# Fitting an antibody to a bacterial four-helix bundle

An arginine near the end of the last helix reaches toward both antibody chains at once. It belongs to our target, a bacterial four-helix bundle protein, at a site that also includes a loop and both chain ends.

Target sequence: MEVRSYRDLMVWKKSMDLAAAVYRLTRQMPKQEEYRITSQMIRASTSVPANIAEGHGRGTRKDYANFVSIARGSLFELETFVLLVQHLKIAEDEQCVSILEQADEVSRMLTALRARLVPRT

Starting antibody Fv: VH: QVQLVQSGAEVKKPGSSVKVSCKASGYIYTLDLIHWVRQAPGQGLEWMGEIWMDGDRTDYNQRFKGRVTITADESTSTAYMELSSLRSEDTAVYYCARYNIDPTGTIDIWGQGTLVTVSS VL: DIVMTQTPLSLSVTPGQPASISCRSSQSLVSSDGITQLHWYLQKPGQSPQLLIYEVSKRFSGVPDRFSGSGSGTDFTLKISRVEAEDVGVYYCMQDTFLPDTFGQGTKLEIK

Predicted starting complex, target first:
């Protein structure tokens, strides 16, 4: 099937799975972290697919590449938070490793997508 | 499903020009590209150039520099390739092809091909 | 221009047997971003080329899993685990990491 909307994009689907995994992780963290780090993790993770979708809809290469860059930034922010909660031992190591592997996959897909949006040499 | 439909076969004299059209039917993302590739009889594939469907950038194989012009009309979803100063060695099937920006990042749909025969 | 060299140029295979096609590039196909844009196409008799494998090893939608791609840098391989009659045609590797896009010379696959 041809890509007809951002929802057909593999990178969007993978980033939605990542956001869902982050949400499940935060539900297992101490309740006192709900307003502190948990809300930041959810915001960063949901920003990834949101920026992919917005870039796809913008209709120019420059705008799409810019939103892909913003999505990559949110992804690195999320990685930082996941590493922090792992370091502080307030989230389970195995789940953090799983999320970091998903984030790495999405990061490589965003890098490839951005490369396609800029001229080659 | 997207299809690329090309104009019909042409017979041309040496020194003349040919212009092949390539119309996309179905949905095409405005940031996809149209590539042009040719195949001489019994030979392999040779890349000629590309155009972004919004028409603001073209890239050409230097082997054709000065002879090939690729254009697009976004409003009709049609790309064009014009090859000038034709020679007998330009006899080939000319393909247009869609470069899909996601997921493949390469050519994934080909037109049916247009035979251009250059003979005196 | 990056030269893509395929071997062998011709294969004759008994149905059900494996086939392997090599593609070697004259320089590394890895971009500065770490992306390798090496792809495989099949041109069946009388047809336009069709995409089989993109980005070294990713199967295009609808391509059977008996097709697999591998490799890195300058050396790449397309494998067919069990050749079927419908696999007859000419196989091309192609790179579009760097301008201009370049194709291998093709490998004709036939059934014995």
């Amino acid at each position: 099937m041809e890509v007809r909307s951002y929802r057909d994009l593999m990178v969007w689907k993978k980033s939605m799975d990542l956001a869902a995994a982050v949400y499940r992780l935060t539900r297992q963290m101490p309740k006192q972290e709900e307003y502190r780090i948990t809300s930041q993790m959810i915001r960063a993770s949901t920003s990834v697919p949101a920026n992919i979708a917005e870039g796809h809809g913008r209709g120019t290469r420059k705008d799409y590449a810019n939103f892909v860059s913003i999505a990559r930034g949110s992804l690195f922010e999320l990685e930082t938070f996941v590493l922090l909660v792992q370091h502080l031992k307030i989230a389970e190591d195995e789940q953090c490793v799983s999320i970091l592997e998903q984030a790495d996959e999405v990061s490589r897909m965003l890098t490839a997508l951005r490369a396609r949006l800029v001229p080659r040499t | 499903q997207v299809q690329l439909v090309q104009s019909g076969a042409e017979v041309k004299k040496p020194g003349s020009s040919v212009k092949v059209s390539c119309k996309a039917s179905g949905y095409i993302y405005t940031l996809d590209l149209i590539h042009w590739v040719r195949q001489a009889p019994g030979q392999g594939l040779e890349w000629m150039g590309e155009i972004w469907m919004d028409g603001d950038r073209t890239d050409y194989n230097q082997r054709f520099k000065g002879r090939v012009t690729i254009t697009a009309d976004e409003s009709t979803s049609t790309a064009y390739m014009e090859l000038s100063s034709l020679r007998s060695e330009d006899t080939a099937v000319y393909y247009c092809a869609r470069y899909n920006i996601d997921p493949t990042g390469t050519i994934d749909i080909w037109g049916q091909g247009t035979l251009v025969t250059v003979s005196s | 221009d990056i030269v893509m060299t395929q071997t062998p140029l011709s294969l004759s295979v008994t149905p059900g047997q494996p086939a392997s096609i090599s593609c070697r590039s004259s320089q590394s196909l890895v971009s500065s971003d770490g992306i390798t844009q090496l792809h495989w196409y099949l041109q069946k008799p009388g047809q336009s080329p069709q995409l089989l494998i993109y980005e070294v090893s990713k199967r295009f939608s609808g391509v059977p899993d008996r097709f697999s791609g591998s490799g890195s840098g300058t050396d790449f391989t397309l494998k067919i685990s069990r050749v079927e009659a419908e696999d007859v045609g000419v196989y091309y590797c192609m790179q579009d990491t760097f301008l201009p896009d370049t194709f291998g010379q093709g490998t004709k696959l036939e059934i014995k």

HC and LC mark the antibody's heavy and light chains, and residues without a chain label are the target's. Numbering is sequential along each chain. All structures and binding outcomes here come from computation, not measurement.

## 1. Mutations at HC 54, 98, 100 and 102

This candidate has tyrosine in place of HC Asp54, lysine in place of HC Arg98, histidine in place of HC Asn100 and glycine in place of HC Asp102. Originally, HC Asp54 and HC Arg98 form salt bridges with Arg61 and Glu2, respectively, and HC Asp102 touches Leu9.

Predicted affinity falls sharply, and the antibody cannot be placed reliably. Disturbing both charge pairs may be responsible.

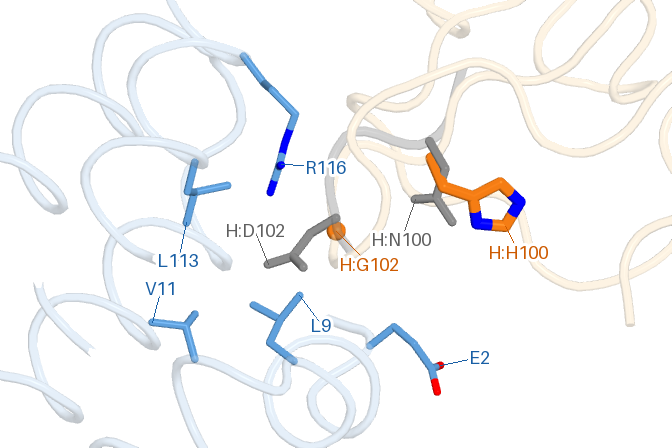
Glycine in place of HC Asp102 and histidine in place of HC Asn100 (old side chains gray, new orange), with target Glu2, Leu9 and Arg116 in blue. Each close-up shows one of several predicted models, with close polar atoms joined by dashes; only those that persist from model to model count as bonds in the text.

## 2. Mutations at HC 57, LC 35 and LC 99

Lysine goes in place of HC Arg57, arginine in place of LC Ile35 and proline in place of LC Leu99. The old residues touch Pro119, Ala112 and Arg120, respectively, and the leucine shares a backbone hydrogen bond with Thr121.

The candidate ranks far lower than the start, with an uncertain binding geometry. Proline may distort its loop, and added positive charge may suit this basic surface poorly.

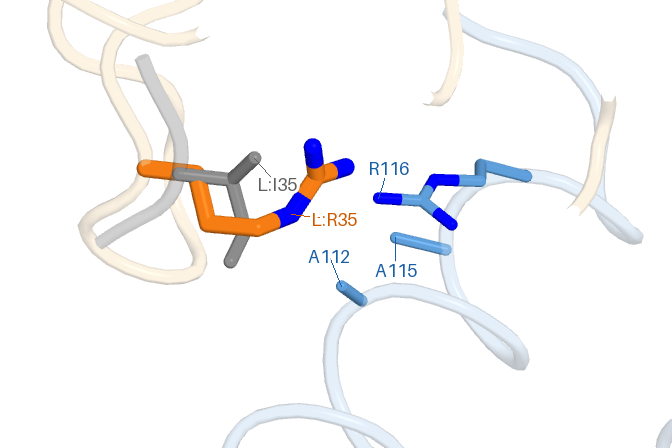
Arginine in place of LC Ile35, with target Ala112, Ala115 and Arg116.

## 3. Mutations at HC 102, HC 105 and LC 35

Here glutamate stands in place of HC Asp102, glutamine in place of HC Gly105 and phenylalanine in place of LC Ile35. The aspartate contacts Leu9, the glycine grazes Arg116, and the isoleucine meets Ala112.

The set is predicted to be strongly deleterious, and no dependable complex emerges. Every replacement is larger, so crowding is plausible.

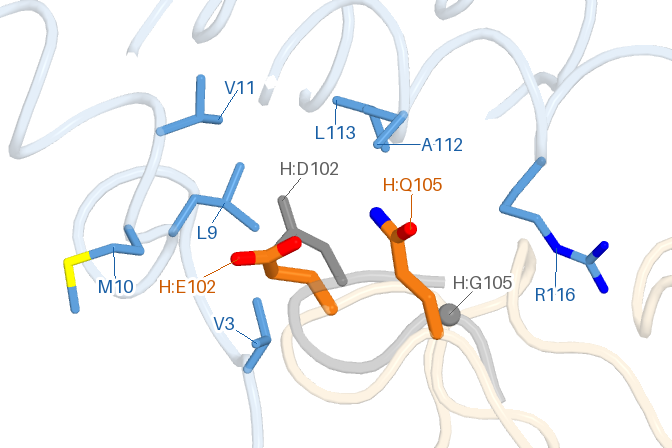
Glutamate in place of HC Asp102 and glutamine in place of HC Gly105, with target Leu9, Ala112 and Arg116.

## 4. Mutations at HC 50 and LC 98

Consider arginine in place of HC Glu50, which pairs with Arg120, and tyrosine in place of LC Phe98, which skims Arg120 and Thr121.

This scores below the start. The new arginine sits near Arg120, and LC Leu99 loses its bond to Thr121. Giving up an acid beside a positive charge is the likely cost.

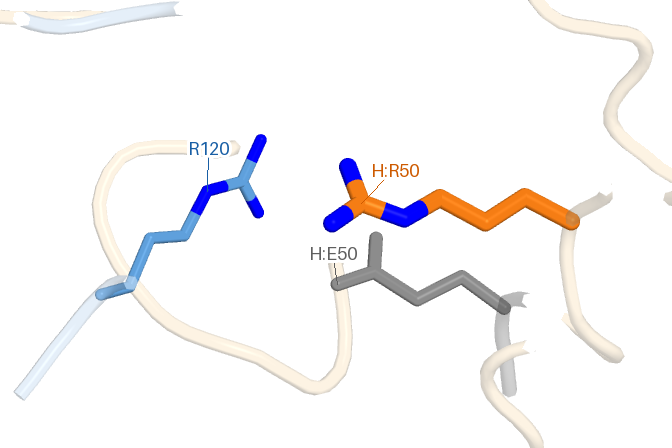
Arginine in place of HC Glu50, with target Arg120.

## 5. Mutations at HC 98, HC 104, LC 33 and LC 99

Lysine appears in place of HC Arg98, tryptophan in place of HC Thr104, and isoleucine in place of both LC Asp33 and LC Leu99. The arginine pairs with Glu2 and the leucine holds Arg120 and Thr121. The threonine only brushes Arg116, as the aspartate does Thr111 and Ala115.

These mutations are expected to reduce affinity. LC Ile33 settles against Thr111, Ala112 and Ala115, but this apparently cannot repay the lost Glu2 bridge and Thr121 bond.

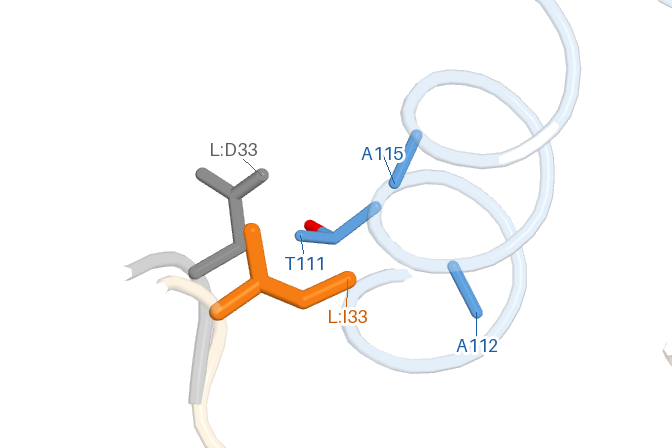
Isoleucine in place of LC Asp33, with target Thr111, Ala112 and Ala115.

## 6. Mutations at HC 30, HC 105, LC 35 and LC 37

The candidate carries isoleucine in place of HC Thr30, glutamine in place of HC Gly105, methionine in place of LC Ile35 and serine in place of LC Gln37. The threonine grazes Gly59, the glycine grazes Arg116, and LC Ile35 rests on Ala112.

It ranks far lower, and its placement is unreliable, so contacts offer no explanation. Like candidate 3, it puts glutamine at HC 105 and alters LC 35, making both suspect.

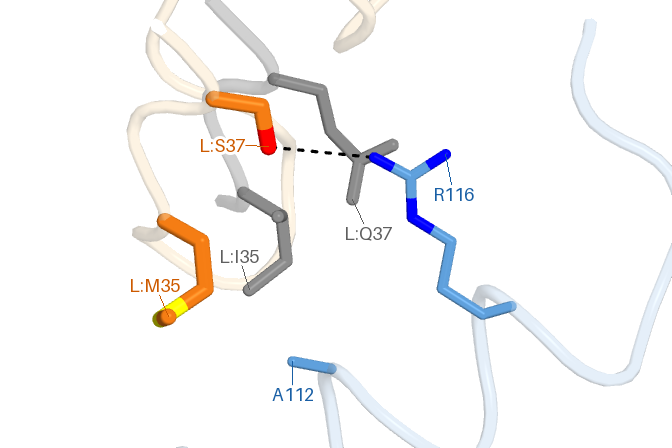
Methionine in place of LC Ile35 and serine in place of LC Gln37, with target Ala112 and Arg116.

## 7. Mutations at HC 33 and 52

Glutamate goes in place of HC Leu33, which has no lasting contact, and phenylalanine in place of HC Trp52, which lies against Arg61 and Leu117.

Predicted affinity rises, and this becomes the current lead. HC Glu33 forms a salt bridge with Arg116, while HC Phe52 keeps only Arg61. The antibody shifts, losing the backbone bonds from HC Ile101 and HC Pro103 to Arg116 but gaining hydrogen bonds to Arg61 and Val118. The new charge pair probably helps, though neither mutation is tested alone.

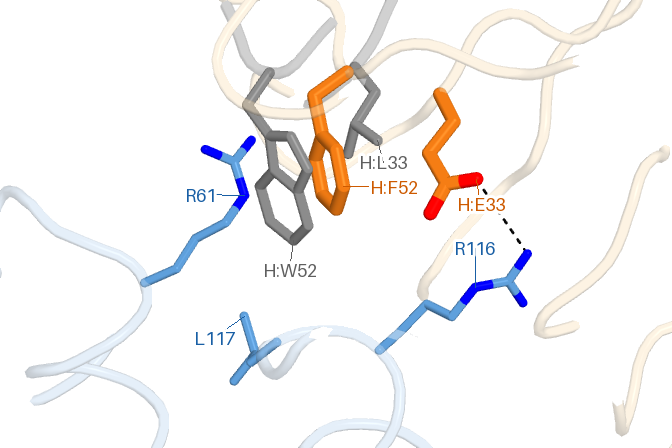
Phenylalanine in place of HC Trp52 and glutamate in place of HC Leu33, with target Arg61, Arg116 and Leu117.

## 8. Mutations at HC 99, HC 100 and LC 35

Now take phenylalanine in place of HC Tyr99, arginine in place of HC Asn100 and leucine in place of LC Ile35. The tyrosine hydrogen-bonds to Arg116, the asparagine is unengaged, and the isoleucine touches Thr111.

The combination is predicted to be neutral and is not kept. HC Arg100 engages Met1 and Glu2, and LC Leu35 adds Arg108 and Ala112, while HC Phe99 lacks the hydroxyl that bonds Arg116. Gains and losses may cancel.

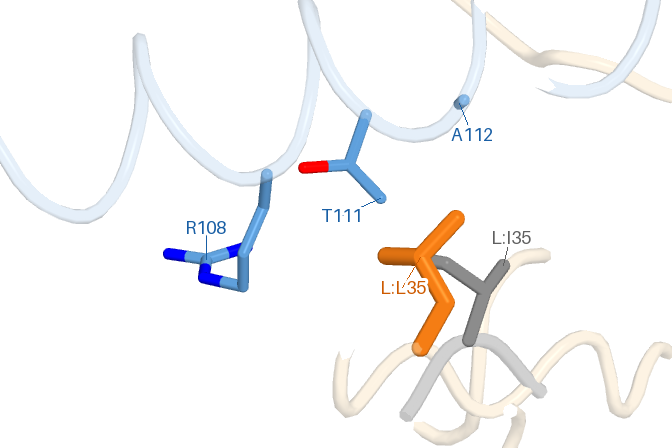
Leucine in place of LC Ile35, with target Arg108, Thr111 and Ala112.

## 9. Mutations at HC 27, HC 30, HC 50 and LC 99

Serine stands in place of HC Tyr27, isoleucine in place of HC Thr30, arginine in place of HC Glu50 and glutamine in place of LC Leu99. The tyrosine covers Glu2 through Arg4, the threonine's backbone bonds Arg61, the glutamate bridges Arg116 and Arg120, and the leucine touches Arg120.

The candidate scores far below the current lead. Of the new residues only the serine keeps contact, and in the shifted complex HC Glu33 leaves Arg116 for Arg61. Charge reversal at HC 50 again looks costly.

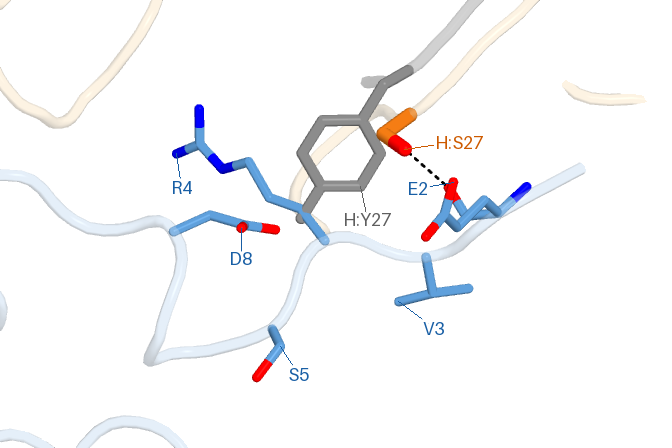
Serine in place of HC Tyr27, with target Glu2, Val3 and Arg4.

## 10. Mutations at HC 30, 31, 103 and 106

Here we have serine in place of HC Thr30, tyrosine in place of HC Leu31, aspartate in place of HC Pro103 and alanine in place of HC Thr106. HC Thr30 bonds Arg61, the leucine contacts Arg61, Tyr64 and Leu117, and the proline meets Met10.

Predicted affinity falls. HC Tyr31 reaches Gly59 but misses Leu117, HC Asp103 gives up Met10, and HC Glu33 again swaps Arg116 for Arg61 as the antibody moves. That rearrangement may explain the loss.

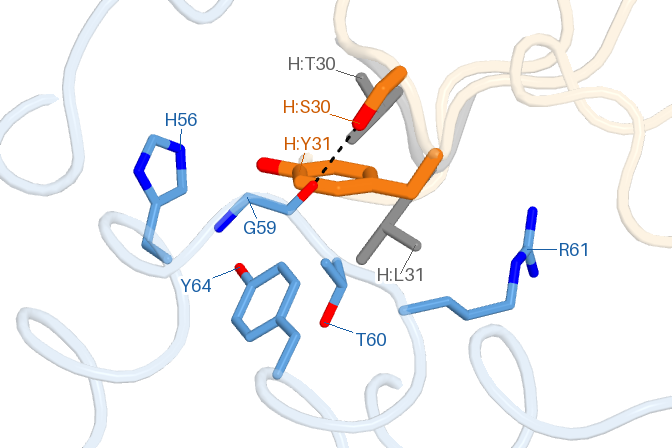
Tyrosine in place of HC Leu31 and serine in place of HC Thr30, with target Gly59, Arg61 and Tyr64 and the old binder overlaid on the new pose.

## 11. Mutations at HC 28 and 29

Tyrosine goes in place of the unengaged HC Ile28, and glutamine in place of HC Tyr29, which contacts Arg4, Leu9 and His56 and hydrogen-bonds to the histidine.

The pair is predicted to be deleterious. HC Tyr28 finds Met1, but HC Gln29 has no stable partner, suggesting that the ring at HC 29 matters more.

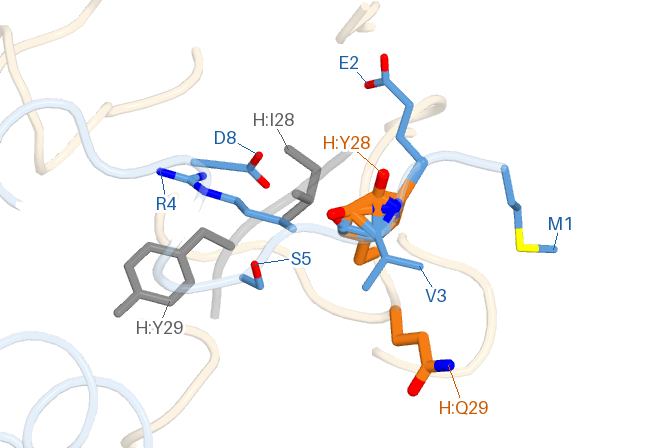
Glutamine in place of HC Tyr29 and tyrosine in place of HC Ile28, with target Met1 through Ser5 and the old binder overlaid on the new pose.

## 12. Mutations at LC 96 and 99

This candidate has glycine in place of LC Asp96, whose backbone bonds Arg120, and methionine in place of LC Leu99, which leans on the same arginine.

Predicted affinity falls steeply. Local contacts do not explain this, since both survive and LC Met99 adds a backbone bond to Thr121. The cause may be indirect: HC Glu33 loses Arg116, and HC Leu31 loses Leu117.

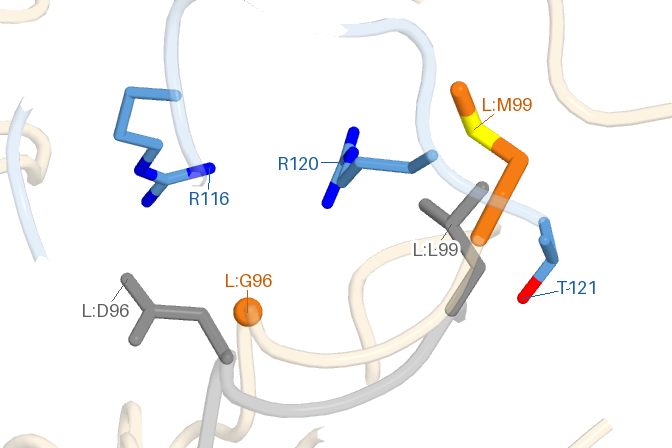
Methionine in place of LC Leu99 and glycine in place of LC Asp96, with target Arg116, Arg120 and Thr121.

## 13. Mutations at HC 27, HC 33 and LC 35

Lysine appears in place of HC Tyr27, aspartate in place of HC Glu33 and alanine in place of LC Ile35. The old residues engage Glu2 through Arg4, Arg116 and Thr111, respectively.

The candidate ranks lower than the current lead. The lysine and alanine make only glancing contacts, and the HC 33 salt bridge disappears. Aspartate may be too short to reach Arg116.

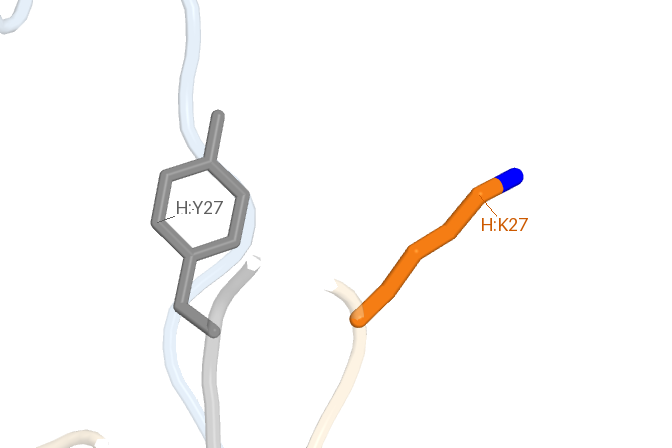
Lysine in place of HC Tyr27, with the old binder overlaid on the new pose and no target residue near enough to draw.

## 14. Mutations at HC 27, 99, 101 and 105

Consider arginine in place of HC Tyr27, phenylalanine in place of HC Tyr99, threonine in place of HC Ile101 and serine in place of HC Gly105. HC Tyr27 covers Glu2 through Arg4, HC Tyr99 bonds Arg116, the isoleucine touches Leu113 and Arg116, and the glycine is unengaged.

The set is expected to enhance affinity and becomes the current lead. HC Arg27 pairs with Glu2, HC Phe99 stays against Arg116, and the threonine and serine both skim Leu113. The salt bridge may contribute, but its effect is not isolated.

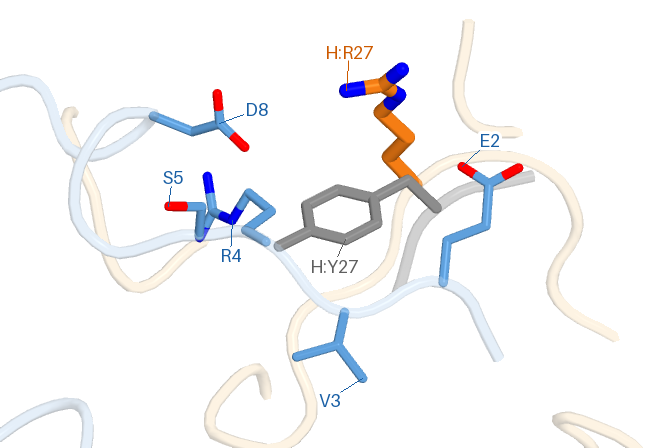
Arginine in place of HC Tyr27, with target Glu2, Val3 and Arg4.

## 15. Mutations at HC 27, 31 and 100

Tyrosine goes in place of both HC Arg27 and HC Leu31, and arginine in place of HC Asn100. The outgoing arginine pairs with Glu2, the leucine touches Arg61 and Tyr64, and the asparagine bonds Arg4.

This scores above the current lead and replaces it. HC Arg100 bridges to Glu2 and bonds the Met1 backbone, HC Tyr27 lies along Glu2 through Arg4, and HC Tyr31 adds Leu117. Moving the charge plausibly preserves the Glu2 pairing while restoring aromatic packing. Context seems to matter, since HC Arg100 and HC Tyr31 also occur in candidates 8 and 10, respectively.

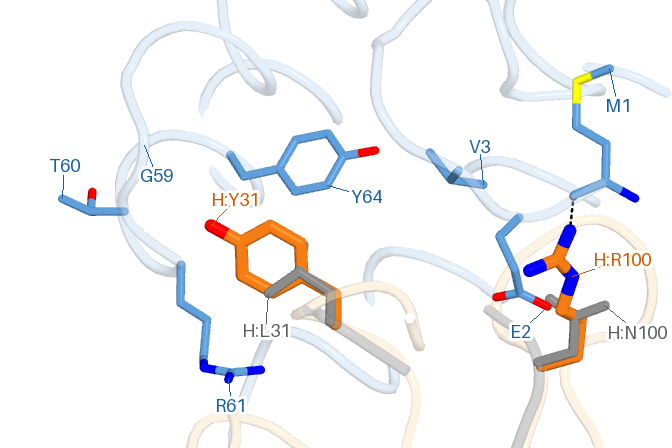
Tyrosine in place of HC Leu31 and arginine in place of HC Asn100, with target Met1, Glu2, Arg61 and Tyr64.

## 16. Mutations at HC 52 and 100

Here tryptophan stands in place of HC Phe52, which touches Arg61, and asparagine in place of HC Arg100, which holds Met1 and Glu2.

Predicted affinity falls. The tryptophan adds contacts from Leu117 through Pro119, but the asparagine finds no partner. The wider packing apparently fails to offset the lost polar bonds.

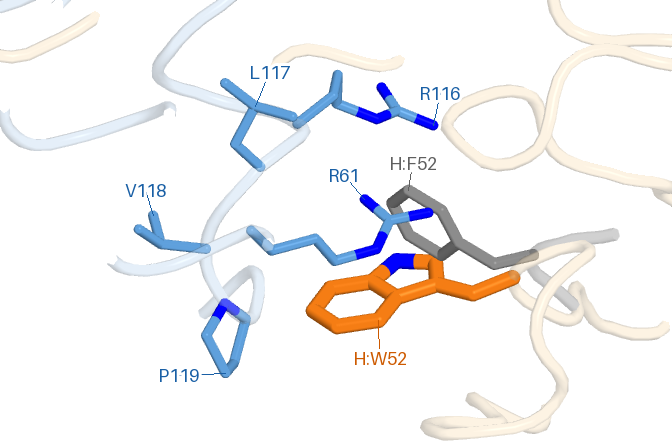
Tryptophan in place of HC Phe52, with target Arg61, Leu117, Val118 and Pro119.

## What this target wants

Candidate 15 is the best overall, with predicted affinity far above the start. It carries forward HC Tyr31, HC Glu33, HC Phe52, HC Phe99, HC Arg100, HC Thr101 and HC Ser105, and its LC is unchanged.

Final sequence: VH: QVQLVQSGAEVKKPGSSVKVSCKASGYIYTYDEIHWVRQAPGQGLEWMGEIFMDGDRTDYNQRFKGRVTITADESTSTAYMELSSLRSEDTAVYYCARFRTDPTSTIDIWGQGTLVTVSS VL: DIVMTQTPLSLSVTPGQPASISCRSSQSLVSSDGITQLHWYLQKPGQSPQLLIYEVSKRFSGVPDRFSGSGSGTDFTLKISRVEAEDVGVYYCMQDTFLPDTFGQGTKLEIK

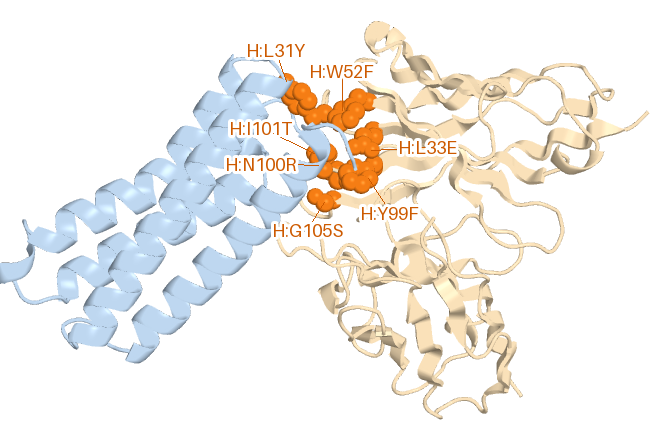
The final complex, with the target pale blue, the binder pale orange and side chains that differ from the start as orange spheres.

The predictions favor acids around the target's arginines. HC Glu33, HC Glu50 and LC Asp96 surround Arg116, HC Glu50 and LC Asp101 hold Arg120, and HC Asp54 and HC Asp56 meet Arg61. Glu2 calls for the opposite charge, supplied by arginines at HC 98 and 100. Aromatic rings provide much of the packing, with tyrosines at HC 27, 29 and 31 and phenylalanines at HC 52 and 99.

Because mutations always come in groups, the cautions are inferences. The predictions disfavor arginine at HC 50, lysine at HC 98, a shorter acid at HC 33, glutamine at HC 105, and removal of the HC 29 ring or the LC 96 acid.